Researcher: The target is the UPF0301 protein Plabr_0747 from Planctomycetota, possibly one domain of it: MYDSLRGQFLLATRQLRDTNFFRAVVLLLEHNEEGAMGLIINRPSSVNVSHALAGHFDVPCSSDVIYVGGPVEPSALSMLHGNPSWGDRELSVIPDVYVGSSAEAFEAMVLNGGSESDVDANYRIFSGYAGWGEGQLEGEIARGDWFTLEATAPFVFHQRPYDVWDQLLREFHKQHRILPIPADRAEWN

The starting design is a 66-residue minibinder: SQRAVYLRFVKYQAKLIVEAYRRRGISSPEFLREKFLEFLYKFNSGSREFTEEELIEILDKAMRSS

Predicted structure:
Amino acid sequence: MYDSLRGQFLLATRQLRDTNFFRAVVLLLEHNEEGAMGLIINRPSSVNVSHALAGHFDVPCSSDVIYVGGPVEPSALSMLHGNPSWGDRELSVIPDVYVGSSAEAFEAMVLNGGSESDVDANYRIFSGYAGWGEGQLEGEIARGDWFTLEATAPFVFHQRPYDVWDQLLREFHKQHRILPIPADRAEWN
Amino acid sequence: SQRAVYLRFVKYQAKLIVEAYRRRGISSPEFLREKFLEFLYKFNSGSREFTEEELIEILDKAMRSS
Repeated sequence: MYDSLRGQFLLATRQLRDTNFFRAVVLLLEHNEEGAMGLIINRPSSVNVSHALAGHFDVPCSSDVIYVGGPVEPSALSMLHGNPSWGDRELSVIPDVYVGSSAEAFEAMVLNGGSESDVDANYRIFSGYAGWGEGQLEGEIARGDWFTLEATAPFVFHQRPYDVWDQLLREFHKQHRILPIPADRAEWN
Repeated sequence: SQRAVYLRFVKYQAKLIVEAYRRRGISSPEFLREKFLEFLYKFNSGSREFTEEELIEILDKAMRSS
């Protein structure tokens, strides 16, 4: 059985030189022998959801913005949501996080989210994604480019996306018990 | 290559749509193909690296493997 990291967060470390991923937190959607695919969950854009979707749906005005999911194919849109009342046709990535898989799901999410309280409408729309070829992610992890951590819905739908990387880094160190981390290595944020 | 990257995303979308509709008790190949192509047309311009016939074969493989 392939040992998949699907449903894990990847936390970019200081060793990772790719500026596309500075302080990025990636949710892995797929990881297998052919490679991996994920979404950066902590990088909001200045583009309103209503403006991004205006050519496809009648979208109510909203203050919600789309997120930058990664550097690959910016015209590809993906959706994550946590609303079981939006139907059971969506595939769960982790508990309480579902992937929108159809044009109908995007339409339902936008229309229902805009007419209800913001507190009740957990969703994120992503432009682009992160991709890894065969063996690439495994090599990057092995050389210290990424920490891995079990993903949870509160961080996927976090209200303060710019706090997510720091909070997950602290959670990662907590889970790895009390190991001395040399305080004089300031490159570790 | 860029085609290989687009193929990974397209395969993922095929898997998602098959599983989503099967959870609703829907497995009609014609219905699934229409929904798959509609989604890619609207939300994934990179799928234009593939012919409609290639996209349908990708979906058909997802239906057989799940």

How does it sit?

Modeller: All structures and outcomes here come from evaluating computed interfaces, not from measurement. On the binder's first helix, Phe9 and Tyr12 meet target Met37, Leu16 rests on target Leu91 and Val99, and Lys11 and Lys15 form salt bridges with target Glu34 and Glu30. The second helix sets Phe39 and Phe43 against target Phe106, and a loop leads into the third helix beside target Ser75 and Ala76.

Researcher: With that as the parent sequence, what does Arg24Trp do? This first-helix arginine only grazes target Asp88 and Glu104.

Modeller: Predicted affinity falls. The variant has no reliable placement on the target, and the arginine's faint contacts don't explain the loss.

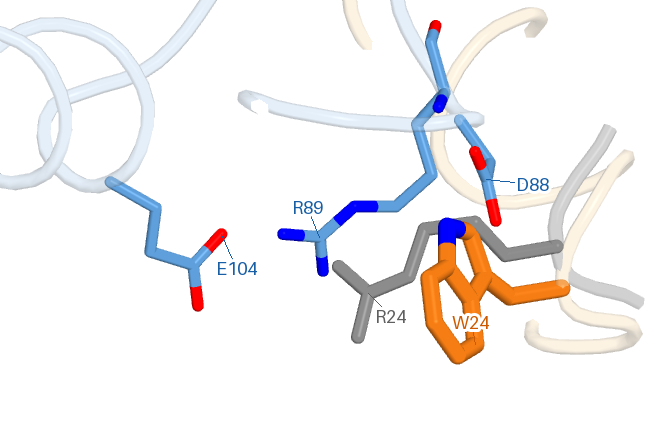
Arg24Trp, with the old side chain gray, the new one orange, and target Asp88, Arg89 and Glu104 blue. Here and below, any dashes link polar atoms that lie close in one sampled model; the description keeps to bonds found in a majority of the models.

Researcher: What about Phe9Leu, Lys11Arg and Tyr12Val? Phe9 touches target Met37, Ala76 and Tyr129, Lys11 pairs with target Glu34, and Tyr12 covers target Leu29, Glu30 and Met37.

Modeller: Together they score below the parent sequence, with an uncertain pose. Shrinking both rings may leave target Met37 poorly covered.

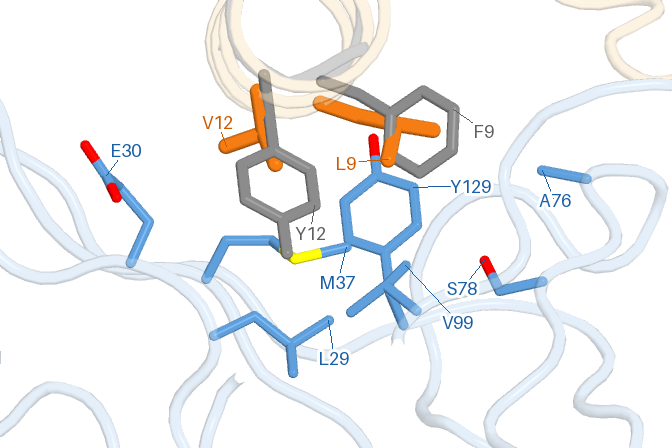
Phe9Leu and Tyr12Val near target Leu29, Met37 and Tyr129.

Researcher: And Tyr12Gln with Arg24Thr, replacing that same tyrosine and the lightly engaged arginine?

Modeller: The pair is computed to be unfavorable. No dependable pose emerges, though polar glutamine plausibly suits target Leu29 and Met37 less than a ring does.

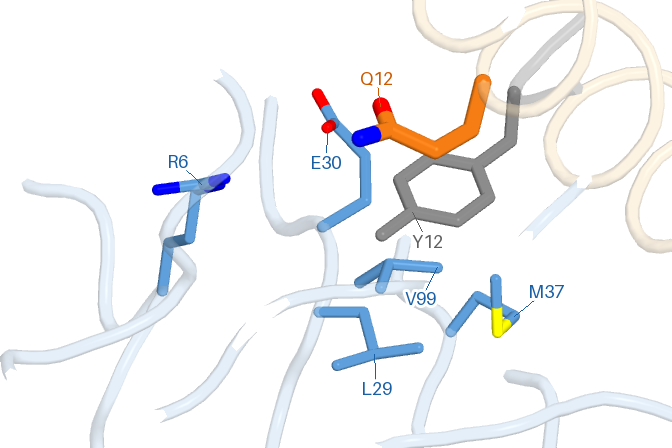
Tyr12Gln beside target Leu29, Glu30 and Met37.

Researcher: Take Phe9Ile, over target Met37, with Lys42Leu, where the second helix brushes target His56 and Ala103.

Modeller: This variant scores below the parent sequence. Its placement is unresolved, and neither edit can be blamed alone.

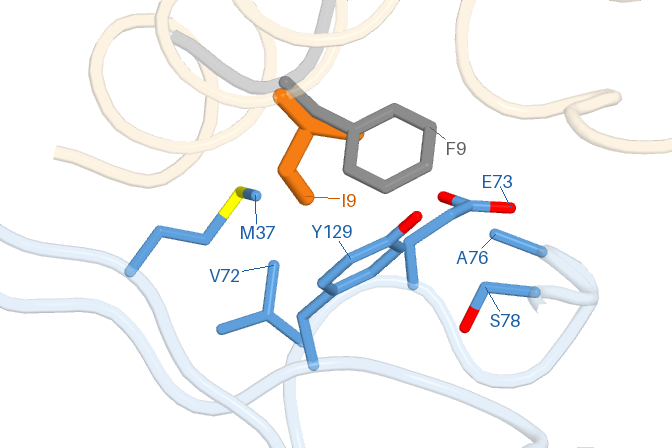
Phe9Ile among target Met37, Ala76 and Tyr129.

Researcher: How about Tyr6Leu, Leu16Phe and Arg24His, all on the first helix? Tyr6 lies against target Glu73 and hydrogen-bonds to it, while Leu16 meets target Leu91 and Val99.

Modeller: Predicted affinity falls, and the new contacts are uncertain. Losing the tyrosine or crowding the leucine's site could each contribute.

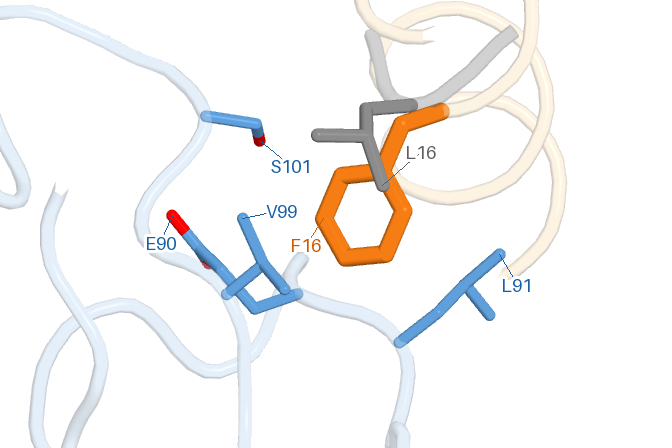
Leu16Phe near target Leu91 and Val99.

Researcher: Suppose Phe9Ile comes with Ser45Pro. The serine opens the third helix and hydrogen-bonds to target Glu73 and Ser75.

Modeller: That scores far above the parent sequence, and both edits carry forward. Ile9 keeps target Met37 and Tyr129, while Pro45 rests on target Ser75 without the serine's hydrogen bonds. Proline restricts the backbone and may steady the helix's beginning. Since Phe9Ile also appears in an unfavorable variant, proline is a tempting explanation, but neither edit is isolated.

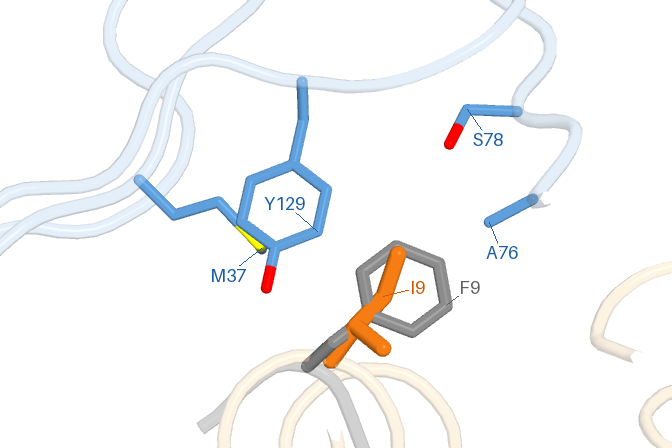
Phe9Ile with target Met37, Ala76, Ser78 and Tyr129.

Researcher: From there, what of Tyr12Val with Phe43Trp? Tyr12 still covers its patch. Phe43 sits among target Leu53, His56, Phe57, Leu77, Ala103 and Phe106, sharing a backbone hydrogen bond with that Leu77.

Modeller: Predicted affinity falls steeply, leaving no trustworthy pose. Tryptophan may overfill the pocket, valine may underfill its patch, or both.

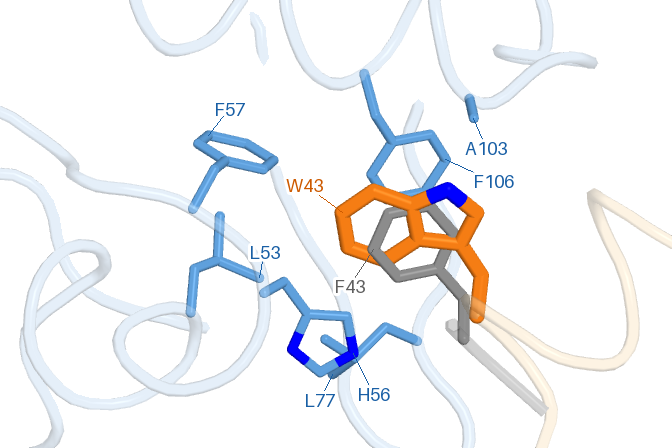
Phe43Trp amid target His56, Phe57, Leu77 and Phe106.

Researcher: Consider Val5Gln, Tyr6Thr and Asn44Phe. On the first helix, Val5 touches target Val72 and its backbone bonds to target Tyr129, while Tyr6 engages target Glu73. Asn44, in the loop, skims target Ala76.

Modeller: The combination is computed to be favorable and becomes the parent sequence. Gln5 keeps valine's contacts and adds a hydrogen bond to the backbone of target Gly131. Phe44 settles against target Ala76, whereas Thr6 hardly reaches target Glu73. The added contacts may outweigh that loss.

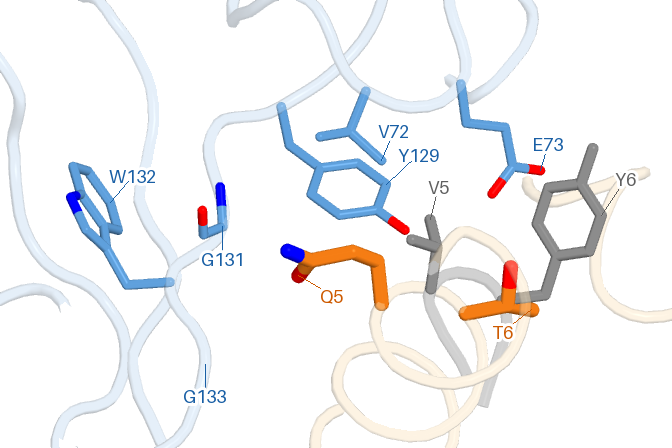
Val5Gln and Tyr6Thr near target Val72, Glu73 and Gly131.

Researcher: What happens with Thr6His and Arg23Tyr? Thr6 makes little contact. Arg23, on the first helix, lies against target Asp88 and Leu91 and bonds to the backbone of target Glu90.

Modeller: They score below the parent sequence. His6 hydrogen-bonds to target Glu73, but Tyr23 retains only target Asp88, and Gln5 loses its bond to target Gly131. Removing a positive charge beside an acidic loop may contribute.

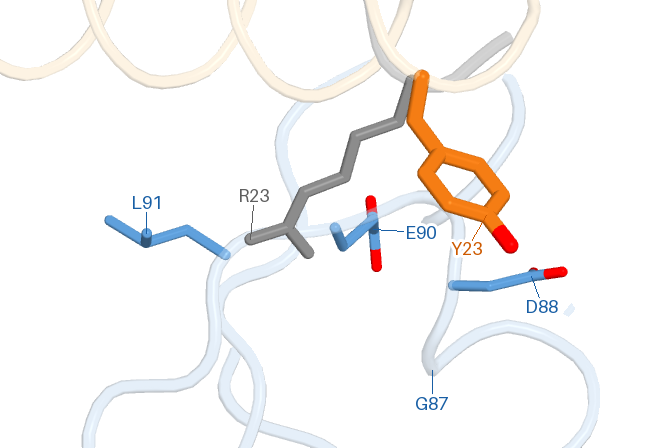
Arg23Tyr beside target Asp88, Glu90 and Leu91.

Researcher: And Thr6Tyr alone, where threonine just brushes target Glu73 and Tyr129?

Modeller: Predicted affinity rises, so the starting tyrosine rejoins the parent sequence. It lies against target Glu73 without a hydrogen bond, suggesting that the ring's broad surface is what helps. The earlier triple edit therefore probably owes its gain to Gln5, Phe44 or both.

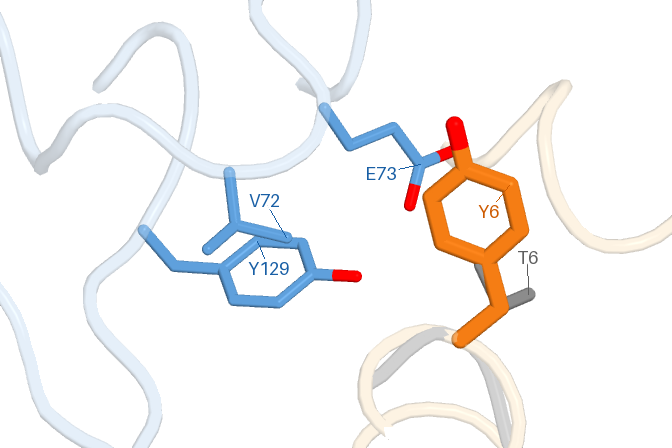
Thr6Tyr with target Val72, Glu73 and Tyr129.

Researcher: What does Pro45His do, replacing the proline on target Ser75?

Modeller: It is computed to be strongly unfavorable. His45 only grazes target Glu73 and Ser75, and Gln5 leaves target Gly131, although hydrogen bonds appear elsewhere. This fits proline holding a useful backbone shape.

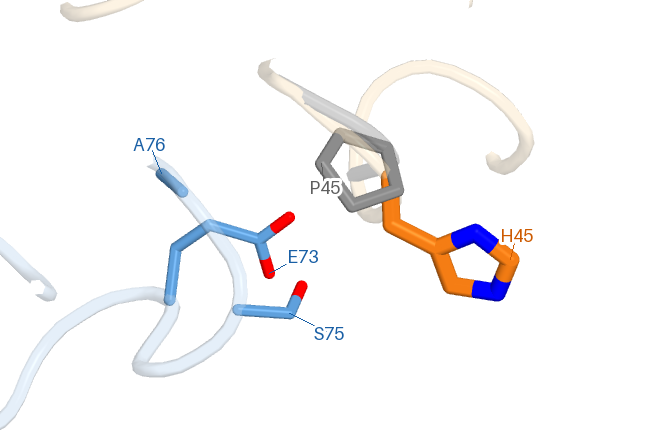
Pro45His near target Glu73, Ser75 and Ala76.

Researcher: How do Arg24Gln, Phe43Val and Pro45Tyr fare? Arg24 now lies against the like-charged target Arg89, Phe43 fills its pocket, and Pro45 meets target Ser75.

Modeller: They score far below the parent sequence. Gln24 has no lasting contact. Val43 keeps the backbone bond but loses target His56 and Ala103, while Tyr45 reaches that histidine and bonds through its backbone to target Ser75. An underfilled pocket and a looser backbone probably outweigh any relief of repulsion.

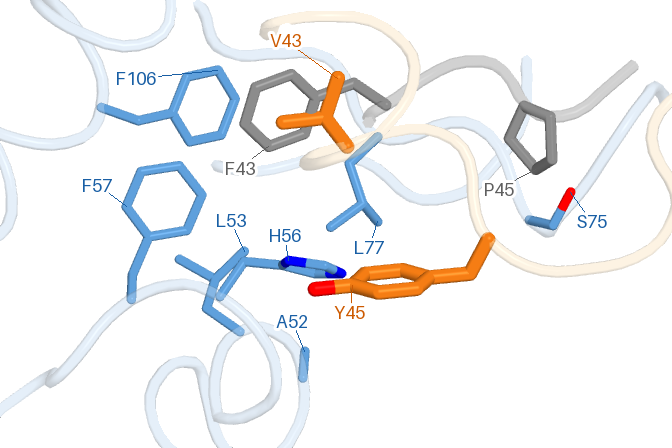
Phe43Val and Pro45Tyr among target His56, Phe57, Ser75 and Leu77.

Researcher: What about Arg8Pro, Tyr12Leu and Arg23Ile? Arg8, in the first helix, touches target Ala36 and bonds to the backbone of target Trp132. Tyr12 covers its usual patch, and Arg23 meets target Leu91.

Modeller: There is a large fall in predicted affinity. Pro8 loses the hydrogen bond, Leu12 keeps only target Leu29, and Ile23 shifts to target Asp88. Besides the thinner contacts, proline within a helix may distort it.

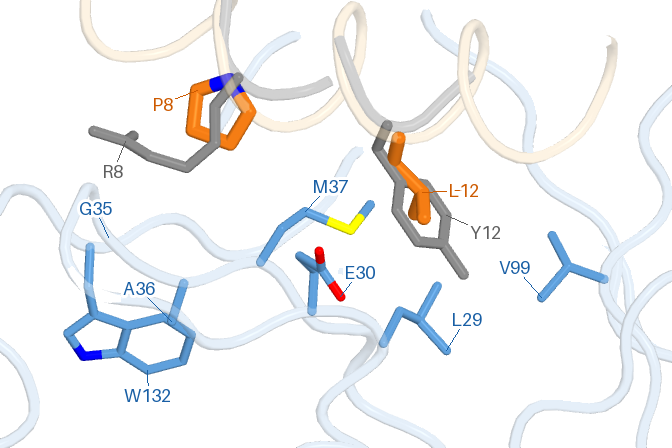
Arg8Pro and Tyr12Leu near target Leu29, Ala36, Met37 and Trp132.

Researcher: And Arg8Leu and Tyr12Met at those same sites, plus Phe39Thr? Phe39 lies across target Ser101, Ser102 and Phe106.

Modeller: That set is computed to be highly unfavorable. Met12 preserves the tyrosine's partners, and Leu8 runs along target Glu34 to Ala36 without the bond to target Trp132. Thr39 scarcely reaches the two serines and loses target Phe106. The missing aromatic contact and hydrogen bond are both plausible causes.

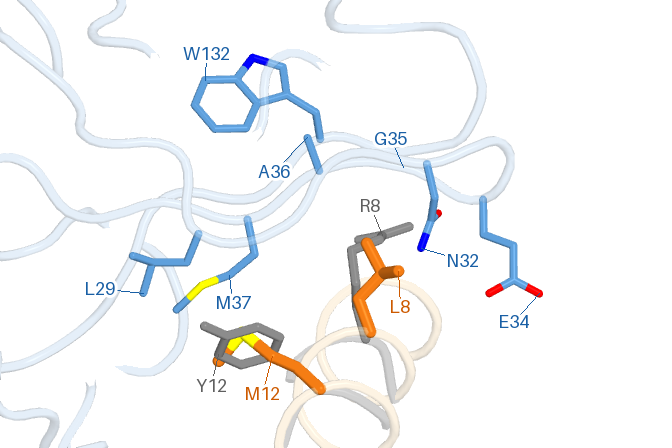
Arg8Leu and Tyr12Met beside target Leu29, Glu34, Ala36 and Met37.

Researcher: What of Glu19Ile, where the first helix meets target Leu91?

Modeller: Predicted affinity is essentially unchanged, and the parent sequence stays. Ile19 only skims that leucine, so this position seems to contribute little.

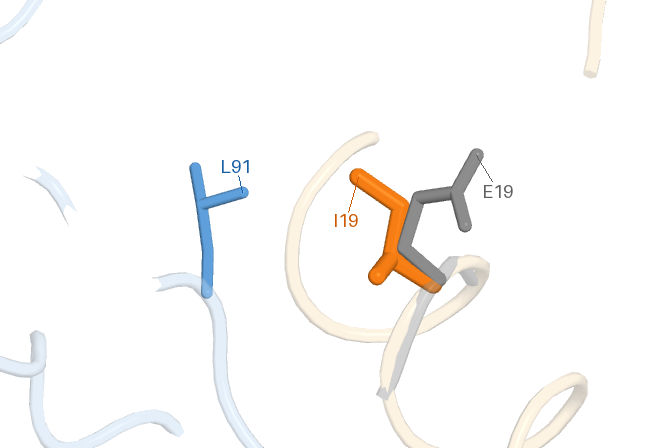
Glu19Ile next to target Leu91.

Researcher: And Gln5His? The glutamine touches target Val72 and Gly131, bonding to the glycine's backbone.

Modeller: It scores about level, so Gln5 remains. His5 loses the bond but keeps both neighbors and adds target Trp132, which may compensate.

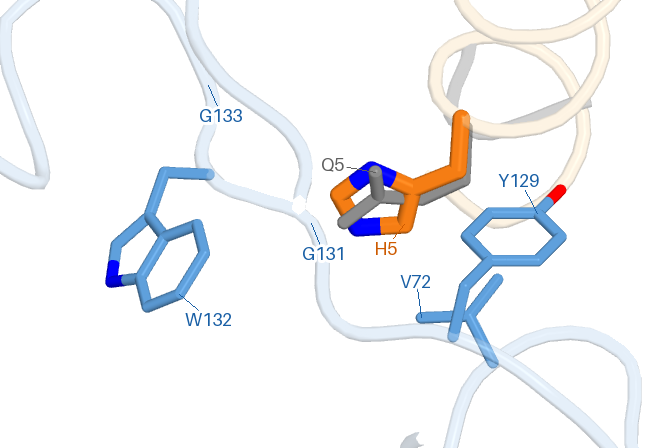
Gln5His with target Val72, Gly131 and Trp132.

Researcher: How about Gln5Arg, Ser28Asp and Phe44Leu? Gln5 sits as before, Ser28 is a loop residue with no stable target contact, and Phe44 touches target Ala76 and Tyr129.

Modeller: The variant scores below the parent sequence. Arg5 loses target Gly131, Leu44 loses target Tyr129, and Asp28 stays unengaged. Binder Lys11 also gives up its salt bridge, while Arg24 gains one with target Glu104. The losses probably dominate, though the edits can't be separated.

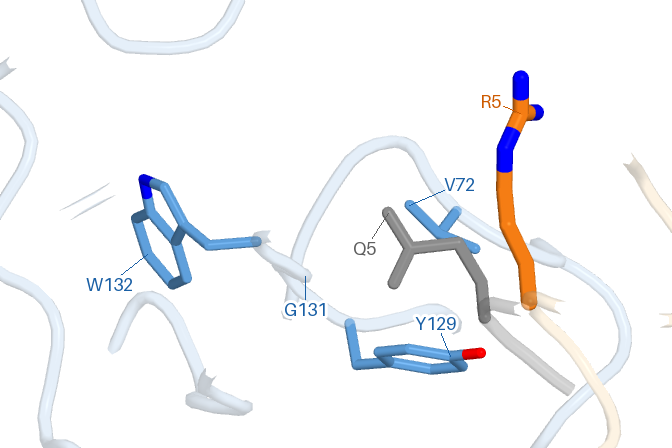
Gln5Arg near target Val72, Tyr129 and Gly131.

Researcher: Which design comes out best overall?

Modeller: The one carrying Val5Gln, Phe9Ile, Asn44Phe and Ser45Pro, which scores far above the start and has a confidently predicted interface: SQRAQYLRIVKYQAKLIVEAYRRRGISSPEFLREKFLEFLYKFFPGSREFTEEELIEILDKAMRSS

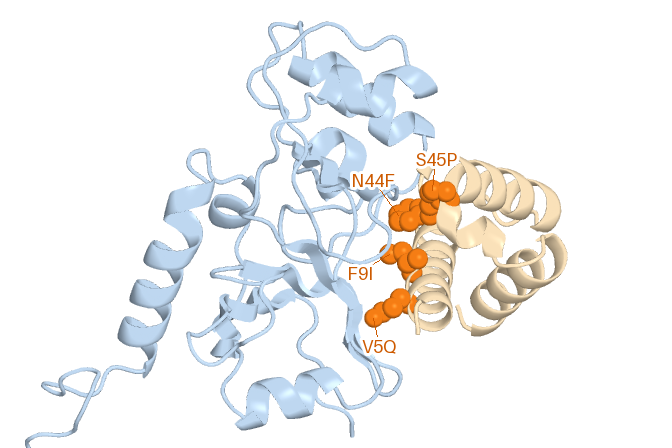
The final complex, with the target pale blue, the binder pale orange, and side chains that differ from the start as orange spheres.

Researcher: So what does this target want from a binder?

Modeller: The predictions favor broad aromatic contacts: Phe43 in the pocket around target Phe57, Leu77 and Phe106, Phe39 beside it, Tyr12 over target Leu29 and Met37, Tyr6 against target Glu73, and Phe44 on target Ala76 and Tyr129. They also favor proline at binder position 45, paired with hydrophobic Ile9.

Around these, the best design has Lys11 and Lys15 facing target glutamates and Arg8 bonding to the target's backbone. Binder position 5 accepts glutamine or histidine, and position 19 glutamate or isoleucine.

The predictions discourage replacing Pro45, putting threonine at binder position 6 or tryptophan at 24, shrinking Tyr12 or Phe39, resizing Phe43, and placing proline inside the first helix. The advice on positions 6, 24 and 45 has support from single edits, while the other warnings are inferred from combinations.